Reworking an antibody Fv against 5-hydroxyisourate hydrolase

The surface this antibody covered on 5-hydroxyisourate hydrolase, an enzyme from Alphaproteobacteria, was a patchwork of strands and loops. It included a leucine-bearing turn, a stretch near the C-terminus and a polar patch of mixed charge. All structures and binding effects described here came from computed models of the complex, and none was measured.

Target sequence: MVADYRRSALSLEVSMRSYALAGLCAGLSLSATAASAEGISTHVLDLARGVGGRDVPVTLEIKQADGNWRELANAKTDENGRVRSFGDAIQAQAATYKLTFDMSAYGATGATAFFPQIDVVFRVTDPTLHYHVPVVVSPFGYSTYRGN

Starting Fv: VH: QVQLQQSDAELVKPGASVKISCKASGYTFTNLGMHWVKQKPEQGLEWIGYIHPGLNFTKYNEKFKGKATLTADKSSSTAYMQLNSLTSEDSAVYFCKMMHRPYWGQGTTLTVSS VL: DIVMTQSQKFMSTSLGNRVSVTCKASQNIDDDLAWFQQKPGQSPKTLIYSASSRHSGVPDRFTGSGSGTDFTLTINNVQSEDLAEYFCQQEHELLLTFGGGTKLEIK

Predicted complex (target, then binder):
């Protein structure tokens, strides 16, 4: 299942640590194994190559009451095109979120990308659920959906 | 409820063409791709290619370029695979399979016989 | 291409026994592995997705395990209706590849 599988209890190691955790490294103990099954994940799927889009920068933002966006996390997609979690301390709360994919930094197509940036805005209403929000990319189109 | 309903078995002569259909229901057809898979007895399964109807994008296994053509009709939520210049090597069961989801069509048996 | 290998082509067992079907990937595929069952003359039926997640309606005697390159489908308390062929399939890449299958026979 390239886009729509649920992770096992081992969910959180890779790209989160390089971006989101700079301020909280020492304080996070994993009393929150269930919390890593709750949160936001994504997947960049490259239709032209038939693989995940690796090393794509992804920014997660939350919409504030004044209508402005506040950055919650930055990550890069892993070798399979995934961001499995944006950080253990980042739990989805009921709000509107935005994922921003920097396709111009995607090594396979970035210099010529027709979509140099893809923004996906979505609503979280039940913050105890996991929200998997992948993007499927082709040279002149993309689609997104709520995965598993 | 997701369903992939394929067209009936075909008996055709060598040199002809055939078009196999896969009608999808229970999800938004344009949001997810569709794989096509060939199965021959004792030779296992081979991936033919996929089509993404919403993005109008196809990708083929090199082995099947020129043999198979994948299309889709968004208004009827139906994917199609056309097989050309049929030979006995094309006799097989052909499946559609939903991309990213664990759903298979029931299969369409193609028999190419002179 | 990611090569999927099922080294046992045939397995025989008795009703009520436990059997394990193995699958090896030629490279790390994380947990992007599905198992499906195919009875003679029938279409594939997915049992397990994401290496260990049971698909809706699949009895709990079917379990999947493993990650990386080595995967196992375990069938506990084998029933007569489990007479079938079992395939692994990787979904790590969009280009699908399949194991060669393992036929389960019941003595």
């Amino acid at each position: 299942m390239v886009a729509d599988y649920r992770r096992s209890a081992l969910s959180l190691e890779v790209s989160m640590r390089s971006y989101a955790l700079a301020g909280l490294c020492a304080g996070l103990s994993l009393s929150a194994t269930a919390a890593s099954a709750e949160g936001i994940s994504t997947h960049v799927l490259d239709l032209a190559r038939g693989v995940g889009g690796r090393d794509v920068p992804v920014t997660l933002e939350i919409k504030q009451a004044d209508g402005n966006w506040r950055e919650l996390a930055n990550a890069k997609t892993d070798e399979n095109g995934r961001v499995r979690s944006f950080g253990d301390a980042i739990q989805a709360q009921a709000a509107t979120y935005k994922l921003t994919f920097d396709m111009s930094a995607y090594g396979a197509t970035g210099a010529t990308a027709f979509f140099p940036q893809i923004d996906v805005v979505f609503r979280v209403t039940d913050p105890t659920l996991h929200y998997h929000v992948p993007v499927v990319v082709s040279p002149f189109g993309y689609s997104t959906y709520r995965g598993n | 409820q997701v369903q992939l309903q394929q067209s009936d078995a075909e008996l055709v002569k060598p040199g002809a063409s055939v078009k196999i259909s896969c009608k999808a229901s229970g999800y938004t057809f344009t949001n997810l791709g569709m794989h096509w898979v060939k199965q021959k007895p004792e030779q296992g399964l081979e991936w033919i290619g996929y089509i993404h109807p919403g993005l109008n994008f196809t990708k083929y296994n090199e082995k099947f370029k020129g043999k198979a053509t994948l299309t889709a009709d968004k208004s009827s939520s139906t994917a199609y695979m056309q097989l050309n210049s049929l030979t006995s090597e094309d006799s097989a069961v052909y499946f559609c399979k939903m991309m990213h989801r664990p759903y298979w069509g029931q299969g369409t048996t193609l028999t190419v016989s002179s | 291409d990611i090569v999927m290998t099922q080294s046992q082509k045939f397995m025989s067992t008795s009703l009520g026994n436990r059997v394990s079907v193995t699958c090896k990937a030629s490279q790390n595929i994380d947990d992007d592995l599905a198992w499906f069952q195919q009875k003679p003359g029938q279409s594939p039926k997915t049992l397990i997705y994401s290496a260990s997640s049971r698909h809706s309606g699949v009895p709990d005697r079917f379990t999947g395990s493993g990650s990386g390159t080595d995967f196992t489908l375990t069938i506990n308390n084998v029933q007569s209706e489990d007479l079938a062929e079992y395939f692994c399939q990787q979904e790590h890449e969009l280009l699908l590849t399949f194991g060669g299958g393992t036929k389960l026979e019941i003595k």

Numbering runs sequentially along each chain, with no antibody scheme applied. Binder residues are marked heavy or light. At the start, the heavy chain lay against target L47 and parts of target V136 to Y145, while the light chain met target G50 and V51, the polar patch from E79 to R84, and the N-terminus. Each variant was built on the incumbent, meaning the best design up to that point, and compared with it.

1. Light L94D, in CDR-L3, was a far poorer predicted binder than the starting design. The leucine had rested against target V2, L47 and G50, with a backbone-to-backbone hydrogen bond to G50. With aspartate, the complex could not be modelled reliably, so there were no new contacts to inspect. A carboxylate is costly to bury among nonpolar groups, and this position probably needed the greasy surface of leucine.

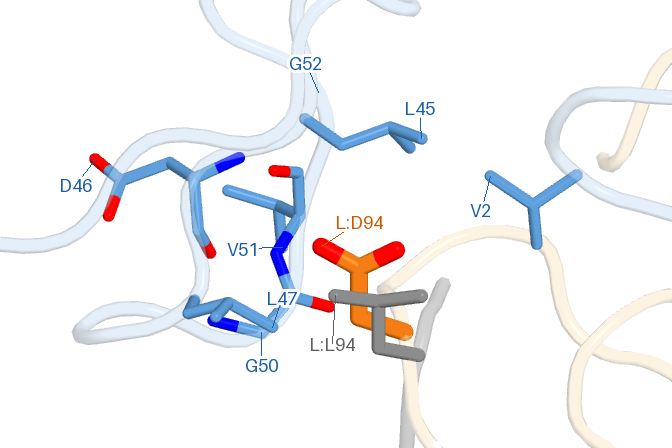
Light L94D laid onto the earlier design's pose near target V2, L47 and G50, with the old side chain gray, the new one orange and target residues blue. In every panel, a dashed line is a polar contact in that particular model; some don't hold up in repeat predictions, and the text doesn't count them.

2. Light H92W, also in CDR-L3, gave a better predicted binder and became the incumbent. Histidine had touched target N80 and hydrogen-bonded to it. Tryptophan lay across both target E79 and N80 and bonded to N80 through its backbone, so the larger ring may have helped by covering more of that loop. Elsewhere, heavy H100 gained contact and a hydrogen bond with target Y145, light D32 took over from light D30 in bonding to target N80, and heavy L55 lost touch with target V136.

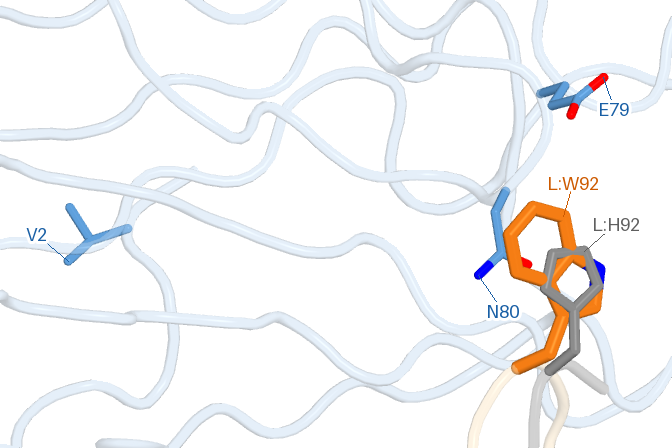
Light H92W beside target V2, E79 and N80.

3. With light D32N in CDR-L1, the Fv was a better predicted binder, and this replacement was carried forward. Aspartate had formed a salt bridge with target R82 and a hydrogen bond with target N80. Asparagine simply hydrogen-bonded to R82, and light D30 also lost its salt bridge to target R84. The contacts alone did not explain the gain. One possibility is that a neutral amide was cheaper to bury and eased the crowding of negative charge in a loop with consecutive aspartates.

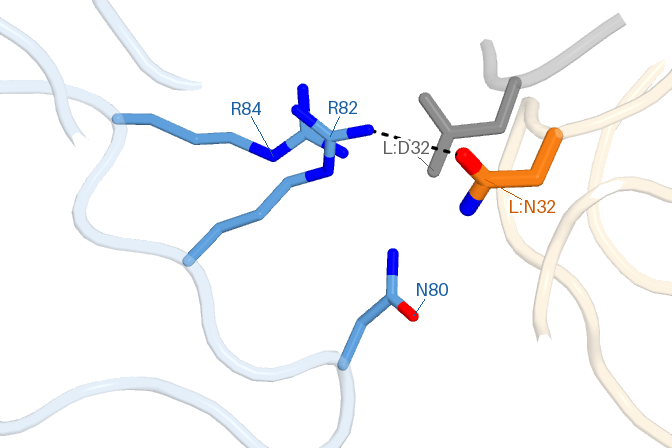
Light D32N with target N80, R82 and R84.

4. Heavy L32R/light D31S, changing the first CDR of each chain, made a poorer predicted binder and was dropped. Heavy L32 had leaned on target Y145, and light D31 had formed a salt bridge with target R84. The variant bound in a different modelled pose, where the arginine paired with target D88 and the serine had no consistent partner. The new ion pair apparently did not compensate for what was lost, though the blame could not be assigned to either replacement alone.

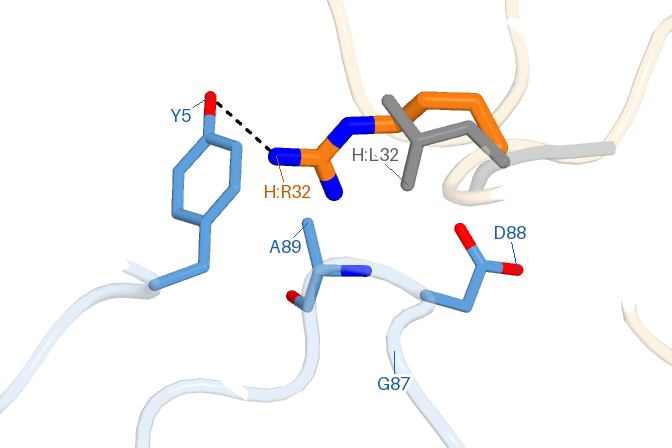
Heavy L32R near target Y5, G87, D88 and A89, with the old binder laid onto the new pose.

5. Light L94Y left the Fv a far poorer predicted binder, and leucine stayed. In the incumbent it sat against target L45, L47 and G50, still with its backbone bond to G50. The tyrosine variant yielded no trustworthy binding arrangement. Since both a small acid and a large aromatic had failed here, the site seemed to need the shape of leucine as well as its hydrophobicity, perhaps so that the two backbones could approach closely.

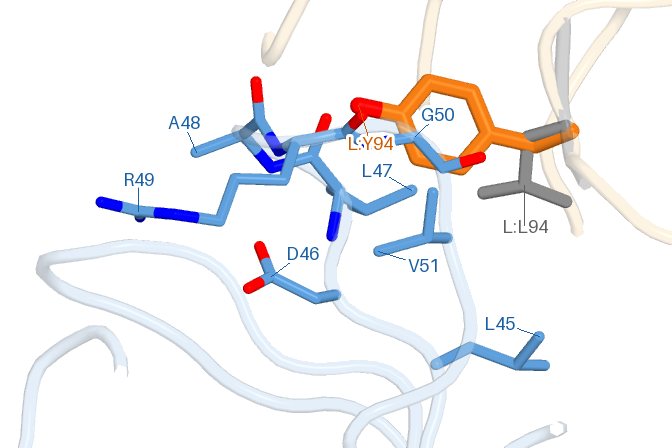
Light L94Y laid onto the earlier design's pose, beside target L45, L47 and G50.

6. Light E93L, in CDR-L3, was a far poorer predicted binder than the incumbent, which stood. Glutamate had touched target V51. Leucine touched both V51 and target N80, but the pose shifted: light W92 came off target E79, heavy K59 lost its hydrogen bond to the backbone of target A48, and the salt bridge to target R84 passed from light D31 to D30. Fitting leucine against N80 may have displaced more useful interactions, a reminder that extra local contact can cost the wider interface.

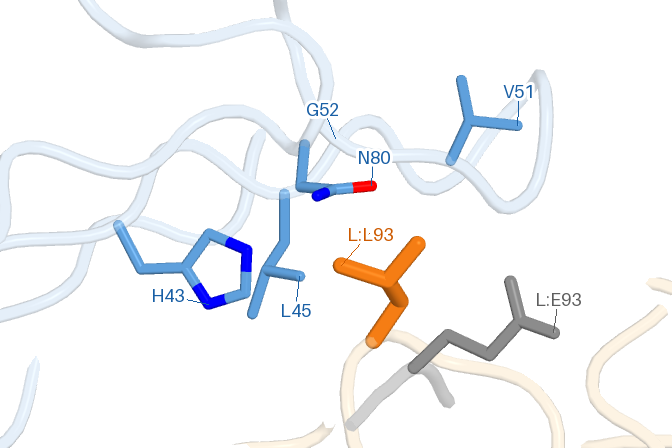
Light E93L near target V51 and N80, with the old binder laid onto the new pose.

7. Heavy M99V/light D31W produced a far poorer predicted binder and was discarded. The methionine, in CDR-H3, had reached target L47, and the aspartate had paired with target R84. No dependable complex emerged for the variant. Valine may have been too short to reach L47, and tryptophan put bulk where a charge pair had been, but the effects were not separated.

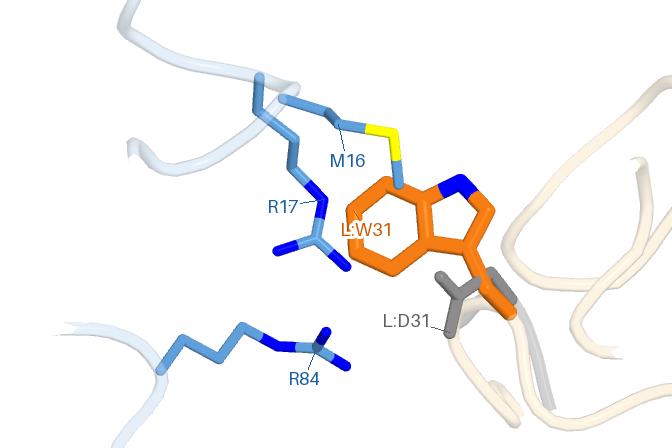
Light D31W laid onto the earlier design's pose, near target M16, R17 and R84.

8. Heavy R101H, in CDR-H3, came out as a poorer predicted binder, so arginine was retained. It had only grazed the target's tail, Y145 to N148. Histidine settled against target Y145, and light Y49 picked up target N148. However, heavy F57 lost target S138 and P139, and heavy K59 lost its contact with target G50. A closer fit at the tail seemed to have come at the expense of the CDR-H2 contacts.

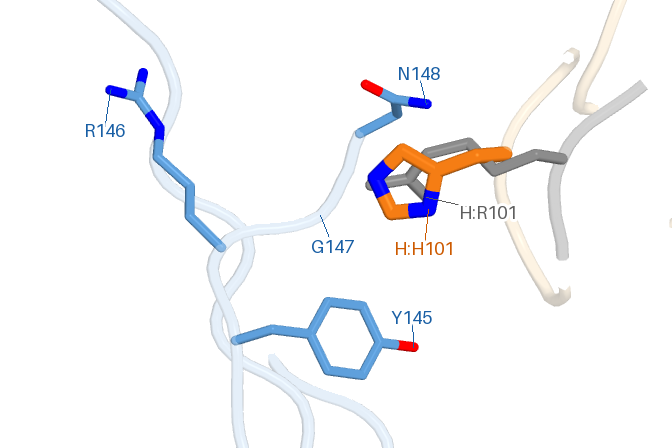
Heavy R101H alongside target Y145, R146, G147 and N148.

9. Light W92H, restoring the original residue, gave a far poorer predicted binder, and tryptophan stayed. Histidine again touched and hydrogen-bonded to target N80, and light D30 regained its bond to N80, but the ring no longer covered target E79. Tryptophan had now beaten histidine with either aspartate or asparagine at light 32, suggesting that broad coverage of this loop was worth more than those hydrogen bonds.

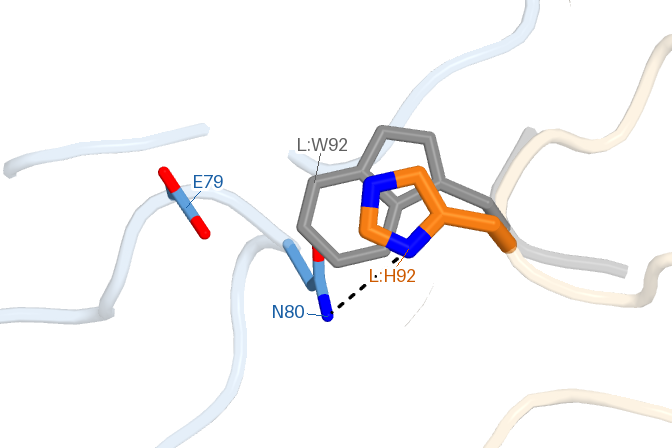
Light W92H next to target E79 and N80.

10. Heavy H100Y/light L95V was a comparable predicted binder, and the incumbent was kept. In CDR-H3, tyrosine maintained the histidine's contact with target L45 and added target H43. In CDR-L3, the leucine had only brushed target G50, whereas valine made a backbone-to-backbone hydrogen bond with it. Both positions may have been tolerant, or a gain at one may have cancelled a loss at the other.

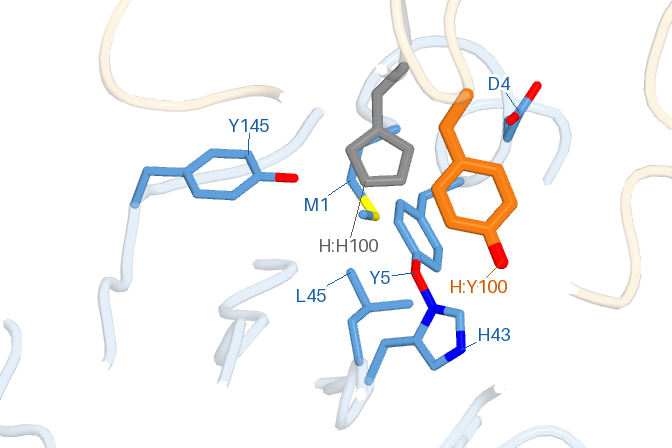
Heavy H100Y with target H43, L45 and Y145.

11. Heavy H52N, in CDR-H2, turned the Fv into a far poorer predicted binder and was rejected. The histidine had lain against target L47, and without it the modelling found no convincing placement. Asparagine can imitate some of histidine's hydrogen bonding but lacks its ring, which was probably what L47 needed to rest on.

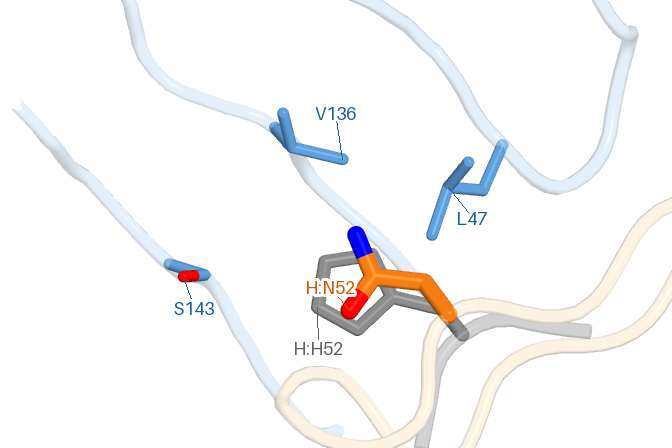
Heavy H52N laid onto the earlier design's pose, near target L47, V136 and S143.

12. Heavy L55N, further along CDR-H2, was a far poorer predicted binder and was not kept. Leucine had lain along the target strand at G141, Y142 and S143, while the asparagine variant could not be docked reliably. The two side chains are similar in size and branching, so the likely problem was a polar amide where a nonpolar surface had covered the strand.

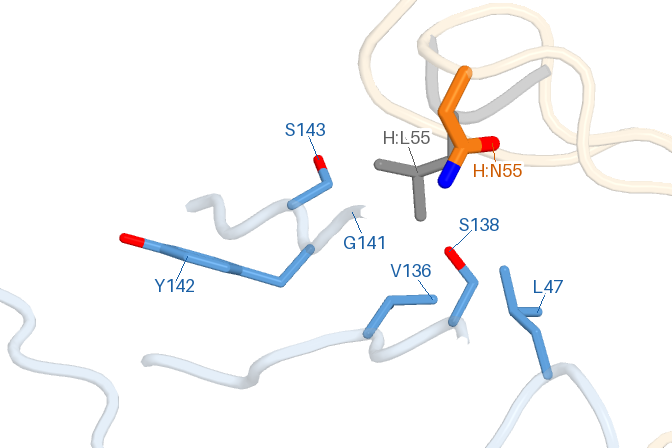
Heavy L55N laid onto the earlier design's pose, beside target G141, Y142 and S143.

13. Heavy L55F gave a poorer predicted binder, leaving the incumbent in place. Phenylalanine kept the leucine's contacts with target G141, Y142 and S143 and added target L47 and S138. Hydrogen bonds also appeared from heavy N31 to the target T144 backbone, heavy H52 to target S143, and heavy H100 to target H43. These gains did not account for the decline. The milder loss than with asparagine suggested a preference for nonpolar side chains, with the ring perhaps a little too bulky.

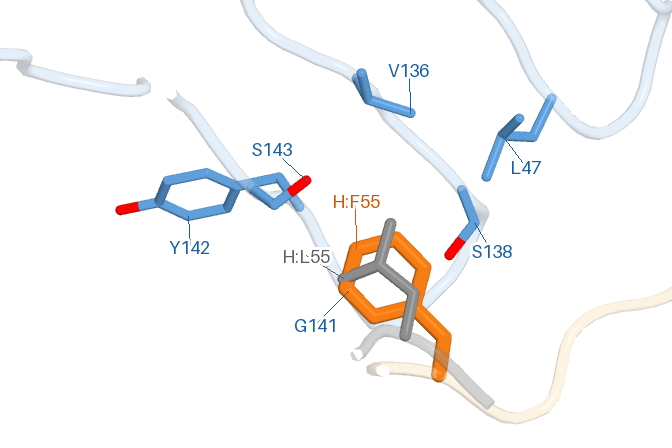
Heavy L55F among target L47, S138, G141, Y142 and S143.

14. With heavy Y50E in CDR-H2, the Fv was a far poorer predicted binder, and tyrosine remained. It had done double duty, pressing against target L47 and hydrogen-bonding to that residue's backbone. The glutamate variant had no credible modelled complex. It probably suffered both from losing the ring and from bringing a charge next to a hydrophobic side chain.

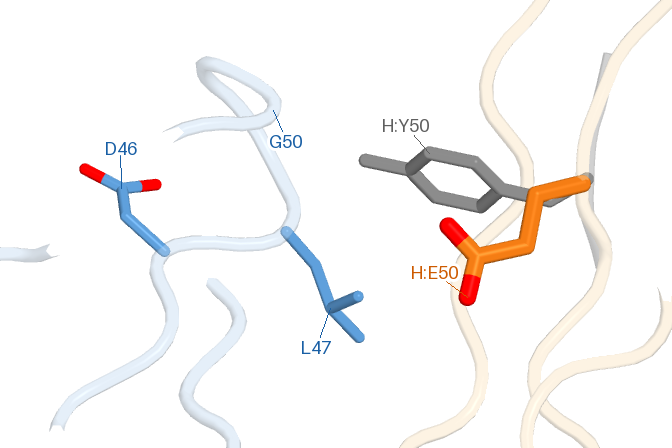
Heavy Y50E laid onto the earlier design's pose, near target D46, L47 and G50.

15. Heavy L55G/F57S made a far poorer predicted binder and was set aside. The leucine had covered target G141 to S143, and the phenylalanine had spanned target L47, A48, S138 and P139. With both trimmed, the binding position became uncertain. Stripping so much nonpolar surface from CDR-H2 was the likely cause, although the share due to F57S was not isolated.

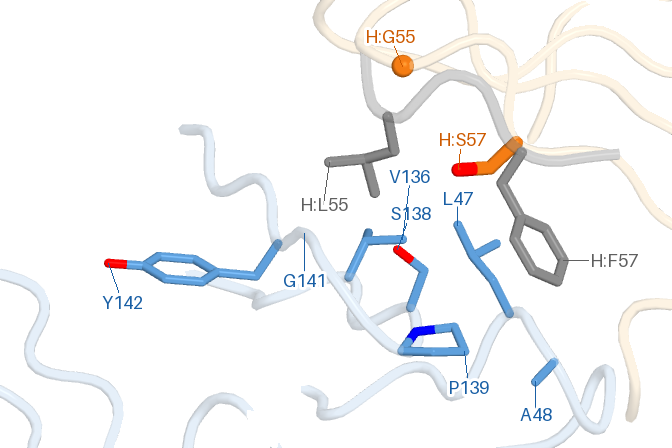
Heavy L55G/F57S laid onto the earlier design's pose, facing target L47, A48, S138, P139, G141 and Y142.

16. Heavy N31I/light E93T was a better predicted binder and became the incumbent. In CDR-H1, asparagine had only skimmed target S143 and Y145, whereas isoleucine rested on Y145 and hydrogen-bonded to S143 through its backbone. Light T93 kept the glutamate's contact with target V51, without the N80 contact seen with leucine. Nonpolar cover for Y145 and a compact neighbour for V51 were both plausible benefits, but neither replacement was tested alone.

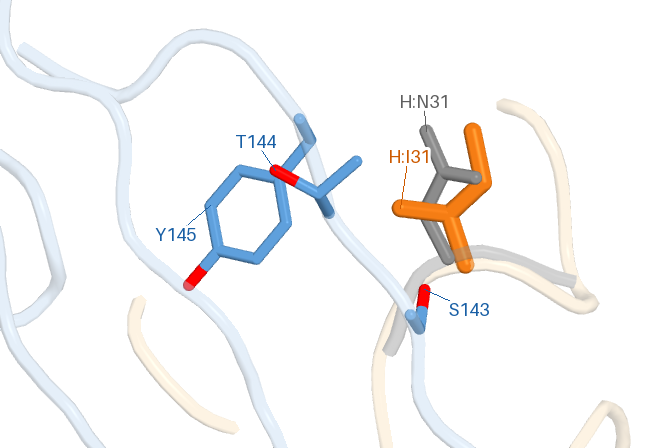
Heavy N31I beside target S143, T144 and Y145.

The best design overall carried heavy N31I and light D32N/H92W/E93T. It was a far better predicted binder than the start, and its interface was modelled with confidence.

Final Fv: VH: QVQLQQSDAELVKPGASVKISCKASGYTFTILGMHWVKQKPEQGLEWIGYIHPGLNFTKYNEKFKGKATLTADKSSSTAYMQLNSLTSEDSAVYFCKMMHRPYWGQGTTLTVSS VL: DIVMTQSQKFMSTSLGNRVSVTCKASQNIDDNLAWFQQKPGQSPKTLIYSASSRHSGVPDRFTGSGSGTDFTLTINNVQSEDLAEYFCQQEWTLLLTFGGGTKLEIK

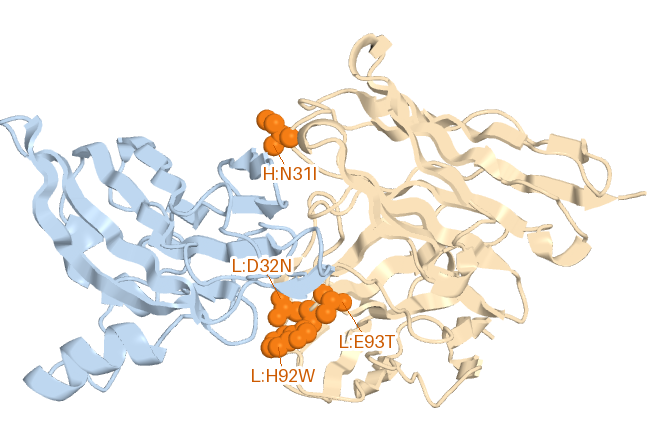
The whole final complex, with the target pale blue, the binder pale orange and side chains that differ from the start as orange spheres.

The predictions favored a close, largely nonpolar enclosure for target L47, built from heavy Y50, H52, L55, F57 and M99. Rings were preferred at heavy 50 and 52, and leucine at heavy 55, where it also covered target G141 to S143. Alongside, heavy K59 bonded to the target A48 backbone, while light 94 favored leucine and paired its backbone with target G50.

Around that core, the models favored a broad aromatic at light 92 over target E79 and N80, and a neutral amide at light 32 facing target R82. The best design also put aliphatic side chains at heavy 31 and 32 against target Y145 and a small threonine at light 93 against target V51, though their individual contributions were unresolved.

The predictions argued against acids or small polar residues around target L47, larger rings at heavy 55 or light 94, leucine at light 93 and histidine at heavy 101. Added contacts were no guarantee of better predicted binding, especially when the pose moved or established contacts were lost.